# Mutating a helical minibinder against an archaeal DUF2203 protein

The starting design was a 63-residue minibinder, two helices joined by a loop, set against a DUF2203 domain-containing protein from Archaea.

Target sequence: MQEEWNPPPLAGQPMSEMDLIDEMAKLSVPCDSRIVTIEEARSELEPAKRLLFTLQALQDEAHDLTEELEIIIETLVPNHPHVVEIADQLGRLVKEWQSINDDLSVLGARIAGFDPGCLEWYGVVDGHLVLFSWYQGEEDIEWWYPLDSGMSSRRPLVEA

Starting sequence: MDEEIYEALTELVELYKEFFGRFKNYGHPGHSHDRDWERFNKFIEELEKVVDRLLKLVEEEEE

Backbone model:
Amino acid sequence: MQEEWNPPPLAGQPMSEMDLIDEMAKLSVPCDSRIVTIEEARSELEPAKRLLFTLQALQDEAHDLTEELEIIIETLVPNHPHVVEIADQLGRLVKEWQSINDDLSVLGARIAGFDPGCLEWYGVVDGHLVLFSWYQGEEDIEWWYPLDSGMSSRRPLVEA
Amino acid sequence: MDEEIYEALTELVELYKEFFGRFKNYGHPGHSHDRDWERFNKFIEELEKVVDRLLKLVEEEEE
């Protein structure tokens, strides 16, 4: 006689627009964030992966340039000819990062980590705002977790 | 002028080390997921400001 214990359907419970807006505000989610279905997130995974991989390569390049700057600071005068080259390269990296960030936003994808790579999407499971989660190396998006906890609390999607 | 360039270079290196060191050890922290994203966006905004300042200082030196 515990029918109230019946788990919600896998499709989850719908949220009213007002309930979603209230939960987004409570959890500090920007009001213009895309909220996607698992199907939408999965369809966006391949382009999001390419953007993530590009960003990881840009971070490796920035690391190398920063090491070169340290050498200049410690062993050469600050106006060494390489300063112009490095500054110019860093300027291009910043613009490329901004472009990648914009492209990810269009997909609704969020970078949650770079080593290891991790992508997330806002979604709804069981009437609550959640994050769909993908770690680099996983075949597809198969996990979610609540916004008030971390990725260590990931739960499998059960035919959401 | 040289002192300003040196200061900008030092700031740039310190900014990148603070971000990159924390991010490598940080990963996804297991609590507020938006904290890492906010830090990344903030780092990029600060980096852009320092790079722009450095480039302007170098251009002034090349007059």
């Amino acid at each position: 006689m515990q029918e109230e214990w019946n788990p919600p359907p896998l499709a989850g419970q719908p949220m009213s627009e007002m309930d979603l807006i209230d939960e987004m505000a409570k959890l500090s989610v920007p009001c213009d964030s895309r909220i996607v279905t698992i199907e939408e997130a999965r369809s966006e995974l391949e382009p999001a992966k390419r953007l993530l991989f590009t960003l990881q390569a840009l971070q490796d390049e920035a690391h190398d340039l920063t090491e070169e700057l340290e050498i200049i600071i410690e062993t050469l005068v600050p106006n060494h000819p390489h300063v112009v080259e490095i500054a110019d390269q860093l300027g291009r990296l910043v613009k490329e990062w901004q472009s990648i960030n914009d492209d990810l936003s269009v997909l609704g994808a969020r970078i949650a980590g770079f080593d290891p790579g991790c992508l997330e999407w806002y979604g709804v499971v069981d009437g609550h705002l959640v994050l769909f989660s993908w770690y680099q190396g996983e075949e597809d998006i198969e996990w979610w977790y609540p916004l008030d906890s971390g990725m260590s609390s990931r739960r499998p999607l059960v035919e959401a | 002028m040289d002192e300003e360039i040196y200061e900008a270079l030092t700031e740039l290196v310190e900014l990148y080390k603070e971000f990159f060191g924390r991010f490598k050890n940080y990963g996804h922290p297991g609590h507020s997921h938006d904290r890492d994203w906010e830090r990344f966006n903030k780092f990029i905004e600060e980096l852009e400001k320092v790079v722009d300042r450095l480039l302007k200082l170098v251009e002034e030196e090349e007059e």

All structures and binding effects here came from computation, not experiment. Residues are the binder's unless identified as the target's.

Helix 1 laid Leu9, Val13 and Tyr16 along a surface including target Thr66, Leu69 and Ile73, while Lys17 formed a salt bridge with target Glu70. On helix 2, Phe40, Ile44 and Leu47 covered target Val94 and Trp97. In the loop, Asp34 hydrogen-bonded to target Tyr122. Each step mutated the best design so far, called the parent.

## Step 1

In the p.Gly30Ala, p.Phe40Arg, p.Ile44Val variant, the predicted hold on the target was essentially unchanged. Arg40 and Val44 still lay against target Trp97, suggesting that arginine's long aliphatic stem could stand in for a ring. The parent was kept.

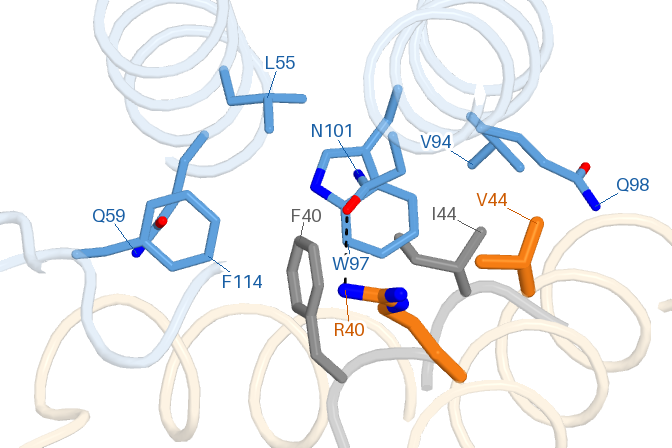
Mutations p.Ile44Val and p.Phe40Arg (old side chains gray, new orange) beside target Trp97 and Gln98 (blue). The close-ups each come from a single predicted structure, whose polar contacts are dashed; the text goes by what most predictions agree on, which may be fewer bonds.

## Step 2

With p.Lys17Val, p.Phe20Ala and p.Asp34Tyr, the binder was predicted to perform like the parent, which stayed. It gave up the salt bridge to target Glu70, packing against target His63 and the hydrogen bond to target Tyr122, so these seemed dispensable here.

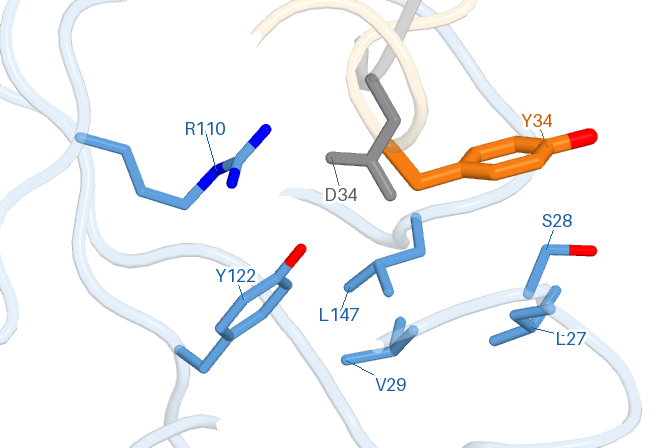
Mutation p.Asp34Tyr near target Ser28, Arg110, Tyr122 and Leu147.

## Step 3

After p.His28Leu, p.Phe40His and p.Ile44Leu, the modelled binder held on about as tightly as the parent. His40 added hydrogen bonds to target Trp97 and Asn101, and Leu44 reached target Val94 instead of Gln98. None was carried forward.

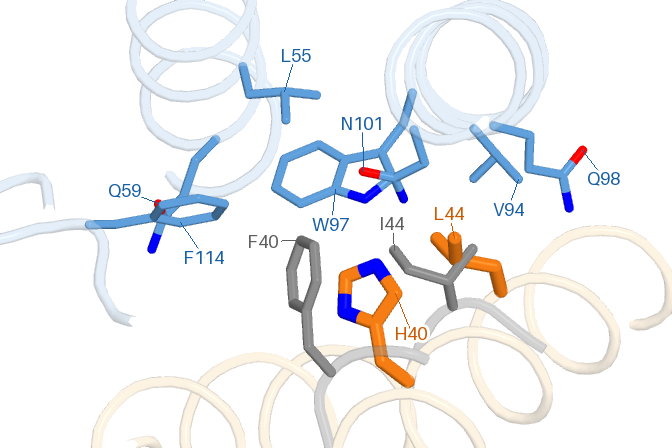
Mutations p.Ile44Leu and p.Phe40His with target Val94, Trp97 and Asn101.

## Step 4

Once p.Phe23Leu, p.His33Asp and p.Ile44Leu were made, the computed interaction was preserved. Residue 23 moved from target Phe114 to Trp97, while Asp33 and Leu44 made no lasting contact. The starting design remained the parent.

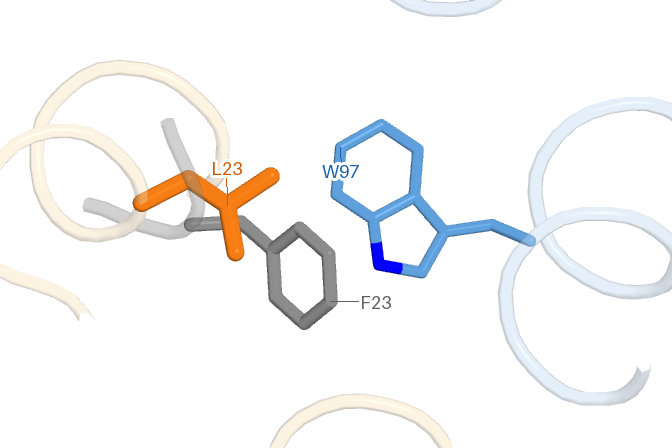
Mutation p.Phe23Leu beside target Trp97, with the old binder overlaid on the new pose.

## Step 5

In the p.Leu9Glu, p.Tyr16Phe, p.Ile44Leu variant, the predicted hold was far stronger. Tyr16 had hydrogen-bonded to the backbone of target His63; Phe16 instead reached target Leu90 and Val94, a hydrophobic patch that plausibly suited a ring without a hydroxyl. Leu44 also gained target Val94, and Glu9 kept leucine's contacts. No mutation could be credited alone, and all three entered the new parent.

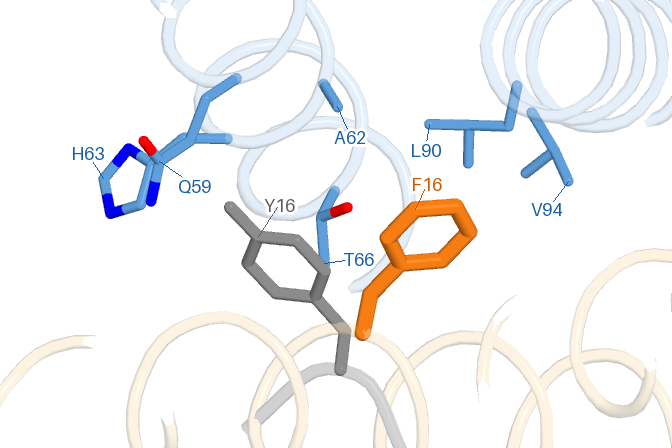
Mutation p.Tyr16Phe among target His63, Thr66, Leu90 and Val94.

## Step 6

With p.Phe16Tyr, p.Leu44Glu and p.Glu48Lys, the binder was predicted to underperform the parent by a wide margin. It shifted on the target, and Lys48 lost glutamate's hydrogen bond to target Gln98. Tyr16 and Glu44 both found hydrogen bonds, but these may not have repaid the cost of bringing polar groups against target Val94. The mutations were dropped.

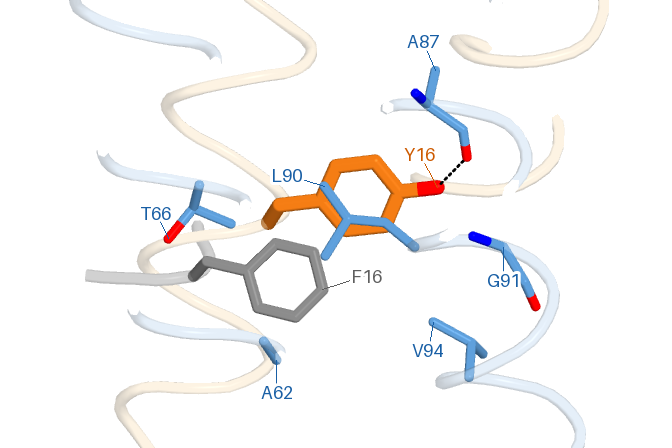
Mutation p.Phe16Tyr with target Ala87, Leu90, Gly91 and Val94.

## Step 7

After p.Val13Ala, p.Tyr26Phe and p.Leu44Ile, the modelled binder held on much more loosely than the parent, which was retained. Ala13 no longer reached target Glu70, Phe26 could not hydrogen-bond to the backbone of target Ile111, and Ile44 lost target Val94. Reduced packing at position 13 may have mattered, but the contacts singled out no cause.

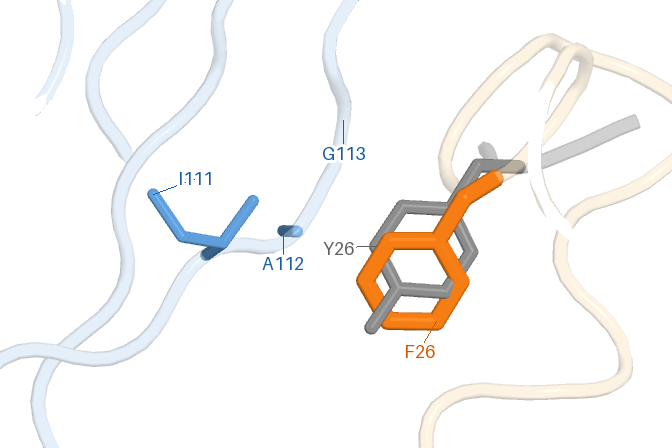
Mutation p.Tyr26Phe against target Ile111, Ala112 and Gly113.

## Step 8

Once p.Glu9Ile, p.Gly27Trp and p.Trp37Gly were made, the computed interaction was severely undermined. Trp37 had covered target Asn101, Arg110 and Ile111; glycine removed that packing and may have loosened helix 2. Trp27 only grazed the target, and Ile9 exchanged target Pro78 for Leu69. The parent stood.

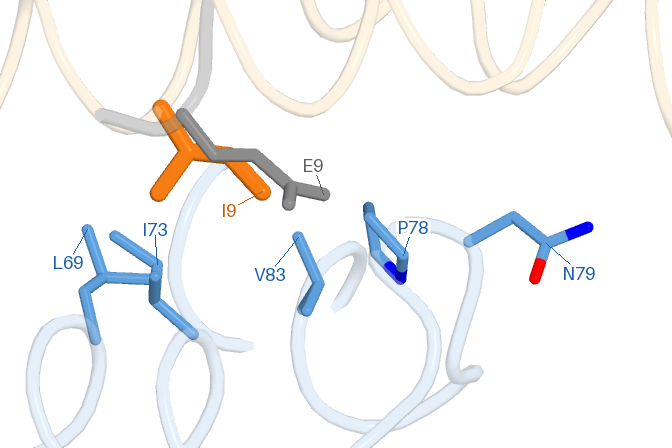
Mutation p.Glu9Ile among target Leu69, Ile73, Pro78 and Val83.

## Step 9

In the p.Phe19Asp, p.Phe20Thr, p.Leu44Lys variant, the predicted hold was far weaker, and the binder could not be placed reliably. In the parent, which was kept, Phe19 and Leu44 touched target Trp97, and Phe20 lay across target Ala62 and His63. Charged and polar replacements probably disrupted this packing.

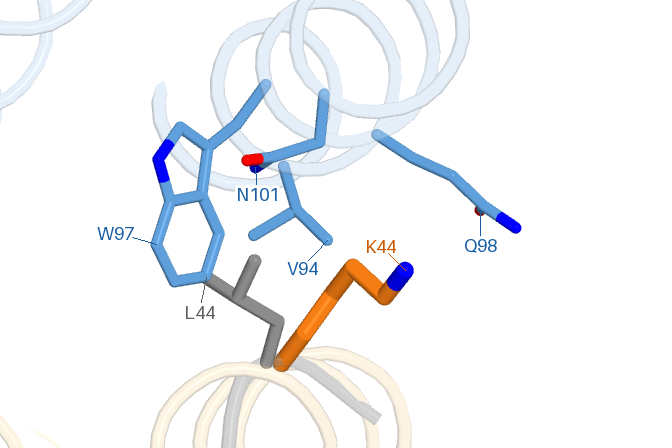
Mutation p.Leu44Lys with target Val94, Trp97 and Gln98.

## Step 10

With p.Asp34Ser, p.Leu44Glu and p.Glu62Asp, the binder was predicted to fall far short of the parent and was discarded. Ser34 lost the salt bridge to target Arg110 and the hydrogen bond to target Tyr122. Glu44 left target Val94 and set a charge against target Trp97, a likely desolvation cost. Residue 62 remained peripheral.

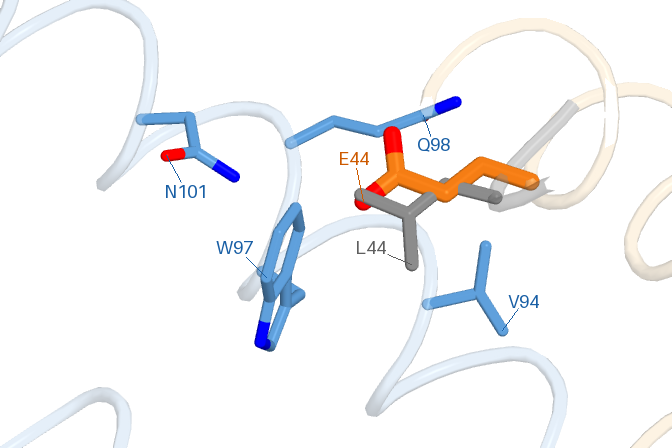
Mutation p.Leu44Glu beside target Val94, Trp97 and Gln98.

## Step 11

After p.Val13Thr, p.Asp34Ser and p.Leu44Glu, the modelled binder held on far more loosely than the parent, which stayed. Thr13 kept valine's contacts, while Ser34 and Glu44 repeated their losses. Glu44 was common to steps 6, 10 and 11, making it the leading suspect, although it was never tested alone.

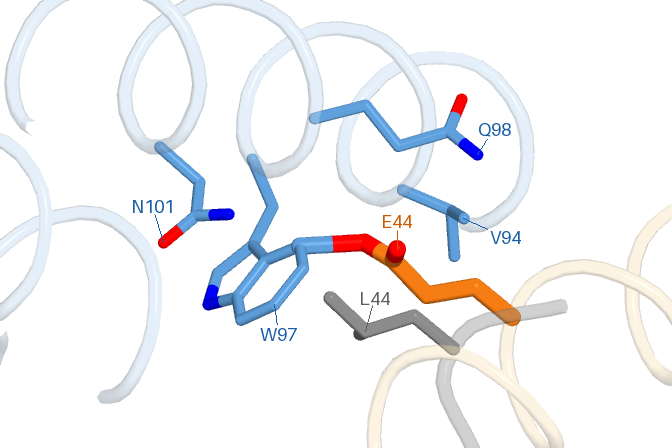
Mutation p.Leu44Glu with target Val94, Trp97, Gln98 and Asn101.

## Step 12

Once p.Tyr6Arg, p.Asp34Pro and p.Val58Tyr were made, the computed interaction was strengthened. Tyr6 had hydrogen-bonded to target Glu74; Arg6 instead bonded to the backbone of target Ile73, Leu76 and Val77, where carbonyls exposed at a helix end probably suited its guanidinium group. Pro34 replaced the salt bridge to target Arg110 with a hydrogen bond from its own backbone and rested on target Tyr122. Tyr58 kept target Val84 and added Asn79. Together they defined the new parent.

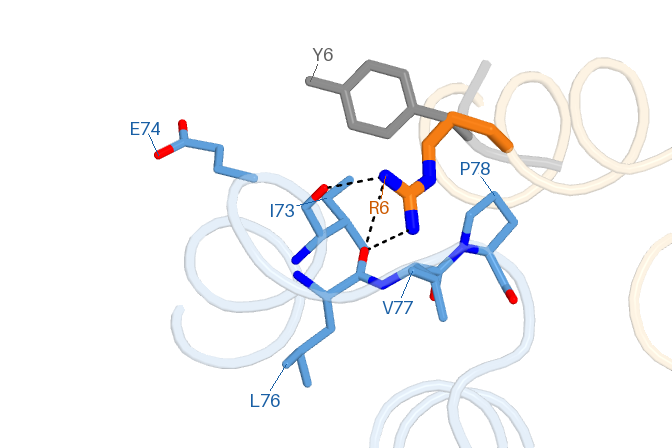
Mutation p.Tyr6Arg near target Ile73, Glu74, Leu76 and Val77.

## Step 13

In the p.Lys24Glu, p.Trp37His, p.Asn41Met variant, the predicted hold was about the same, and the parent was kept. His37 still touched target Arg110 and hydrogen-bonded to the backbone of target Ile111, so a smaller ring apparently sufficed. Met41 traded a hydrogen bond to target Asn101 for packing, and residue 24 stayed unengaged.

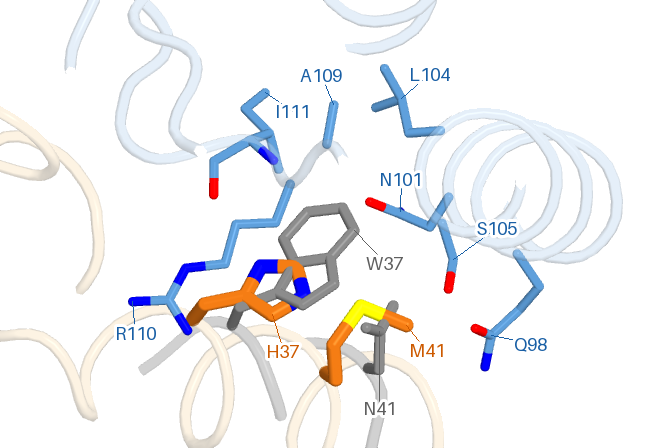
Mutations p.Trp37His and p.Asn41Met with target Asn101, Arg110 and Ile111.

## Step 14

With p.Ile5Phe, p.Glu9Gln and p.Glu45Gln, the binder was predicted to underperform the parent greatly and was set aside. Phe5 lost contact with target Asn79, and the hydrogen bond from residue 9 moved from the backbone of target Asn79 to that of Pro78. Arg6 also lost its bond to target Val77. With residue 45 still marginal, a disturbed fit around this target loop seemed the likeliest explanation.

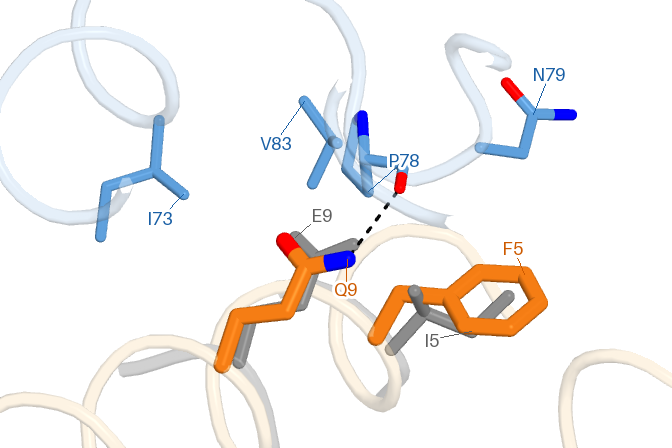
Mutations p.Glu9Gln and p.Ile5Phe near target Ile73, Pro78 and Asn79.

## Step 15

After p.Ser32Arg, p.Leu47Tyr and p.Val51Ile, the modelled binder held on much more loosely, although Arg32 gained a salt bridge to target Glu120. Leu47 and Val51 had fitted against target Val94 and Gly91; their larger replacements hardly made contact, and the binder shifted. The extra bulk may have prevented close helix packing. The parent was retained.

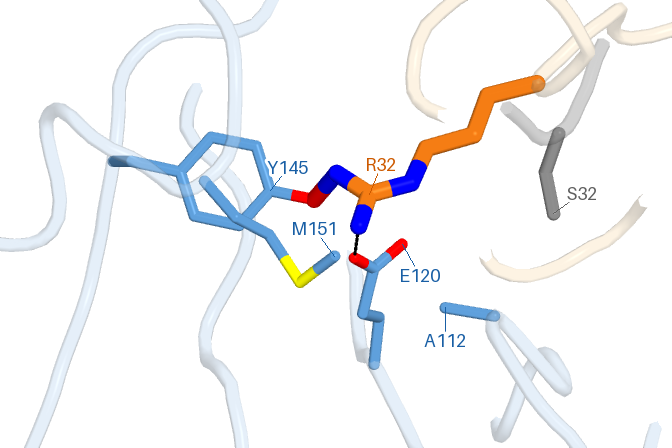
Mutation p.Ser32Arg near target Glu120, Tyr145 and Met151, with the old binder overlaid on the new pose.

## Step 16

Once p.Phe19Tyr, p.Arg35Phe and p.Leu44Ile were made, the computed interaction was preserved as in the parent, which stayed. Tyr19 added a hydrogen bond to target Gln59, and Ile44 matched leucine's contacts. Phe35 settled on target Ile111, Ala112 and Phe114 while Tyr26 lost target Ile111, perhaps an even exchange.

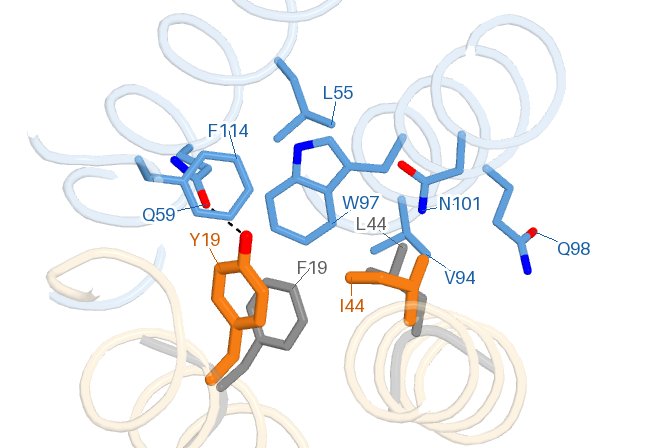
Mutations p.Leu44Ile and p.Phe19Tyr with target Gln59, Trp97 and Gln98.

## Step 17

In the p.Leu12Val, p.Lys17Thr, p.Tyr26Arg variant, the predicted hold was roughly unchanged. Val12 withdrew from target Ala87, Thr17 lost the salt bridge to target Glu70, and Arg26 left the target strand around Ile111. The contacts did not explain why this cost so little. The parent was kept.

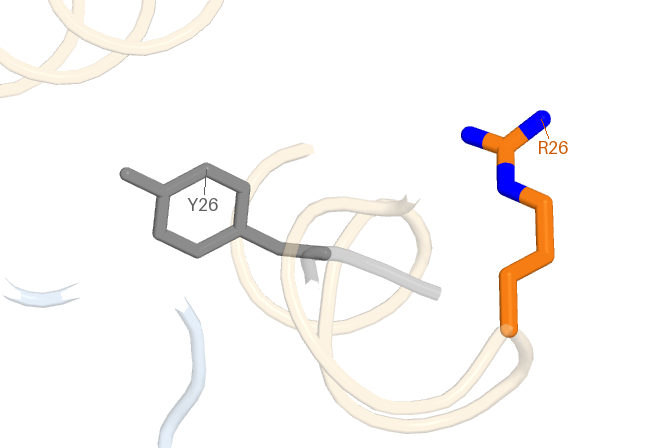
Mutation p.Tyr26Arg, with the old binder overlaid on the new pose.

## The final design

The best design came from step 12 and was predicted to bind far better than the start, with a confidently modelled interface. It carried p.Tyr6Arg, p.Leu9Glu, p.Tyr16Phe, p.Asp34Pro, p.Ile44Leu and p.Val58Tyr.

Final sequence: MDEEIREAETELVELFKEFFGRFKNYGHPGHSHPRDWERFNKFLEELEKVVDRLLKLYEEEEE

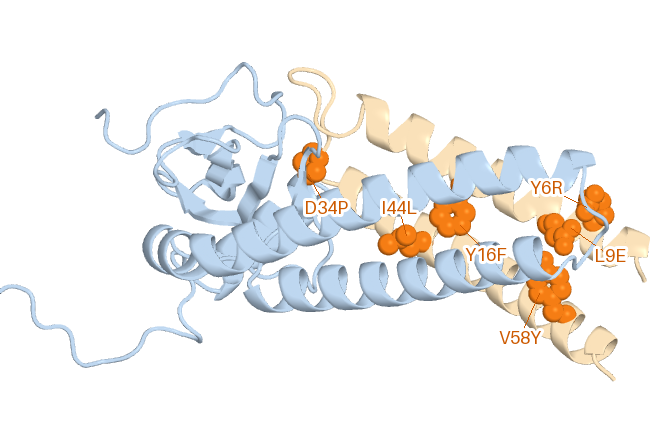
The final complex, with the target pale blue, the binder pale orange and the mutated side chains as orange spheres.

## What the target wants from a binder

Because mutations came in groups, preferences at single positions remained inferences. The predictions favored a hydrophobic centre over target Leu90, Val94 and Trp97: phenylalanine at binder position 16, an aromatic ring at 19, and aliphatic side chains at 44, 47 and 51. Around the target loop containing Pro78 and Asn79, they favored Arg6 and Glu9 for hydrogen bonds to its backbone, with Ile5 and Tyr58 for packing. Near target Arg110, they favored Pro34 and a ring at 37, whereas positions 17 and 40 were permissive.

The changes to avoid, judging by the much weaker predictions, were charge at 44, extra bulk at 47 and 51, replacement of Glu9, and shrinking Val13 to alanine or Trp37 to glycine.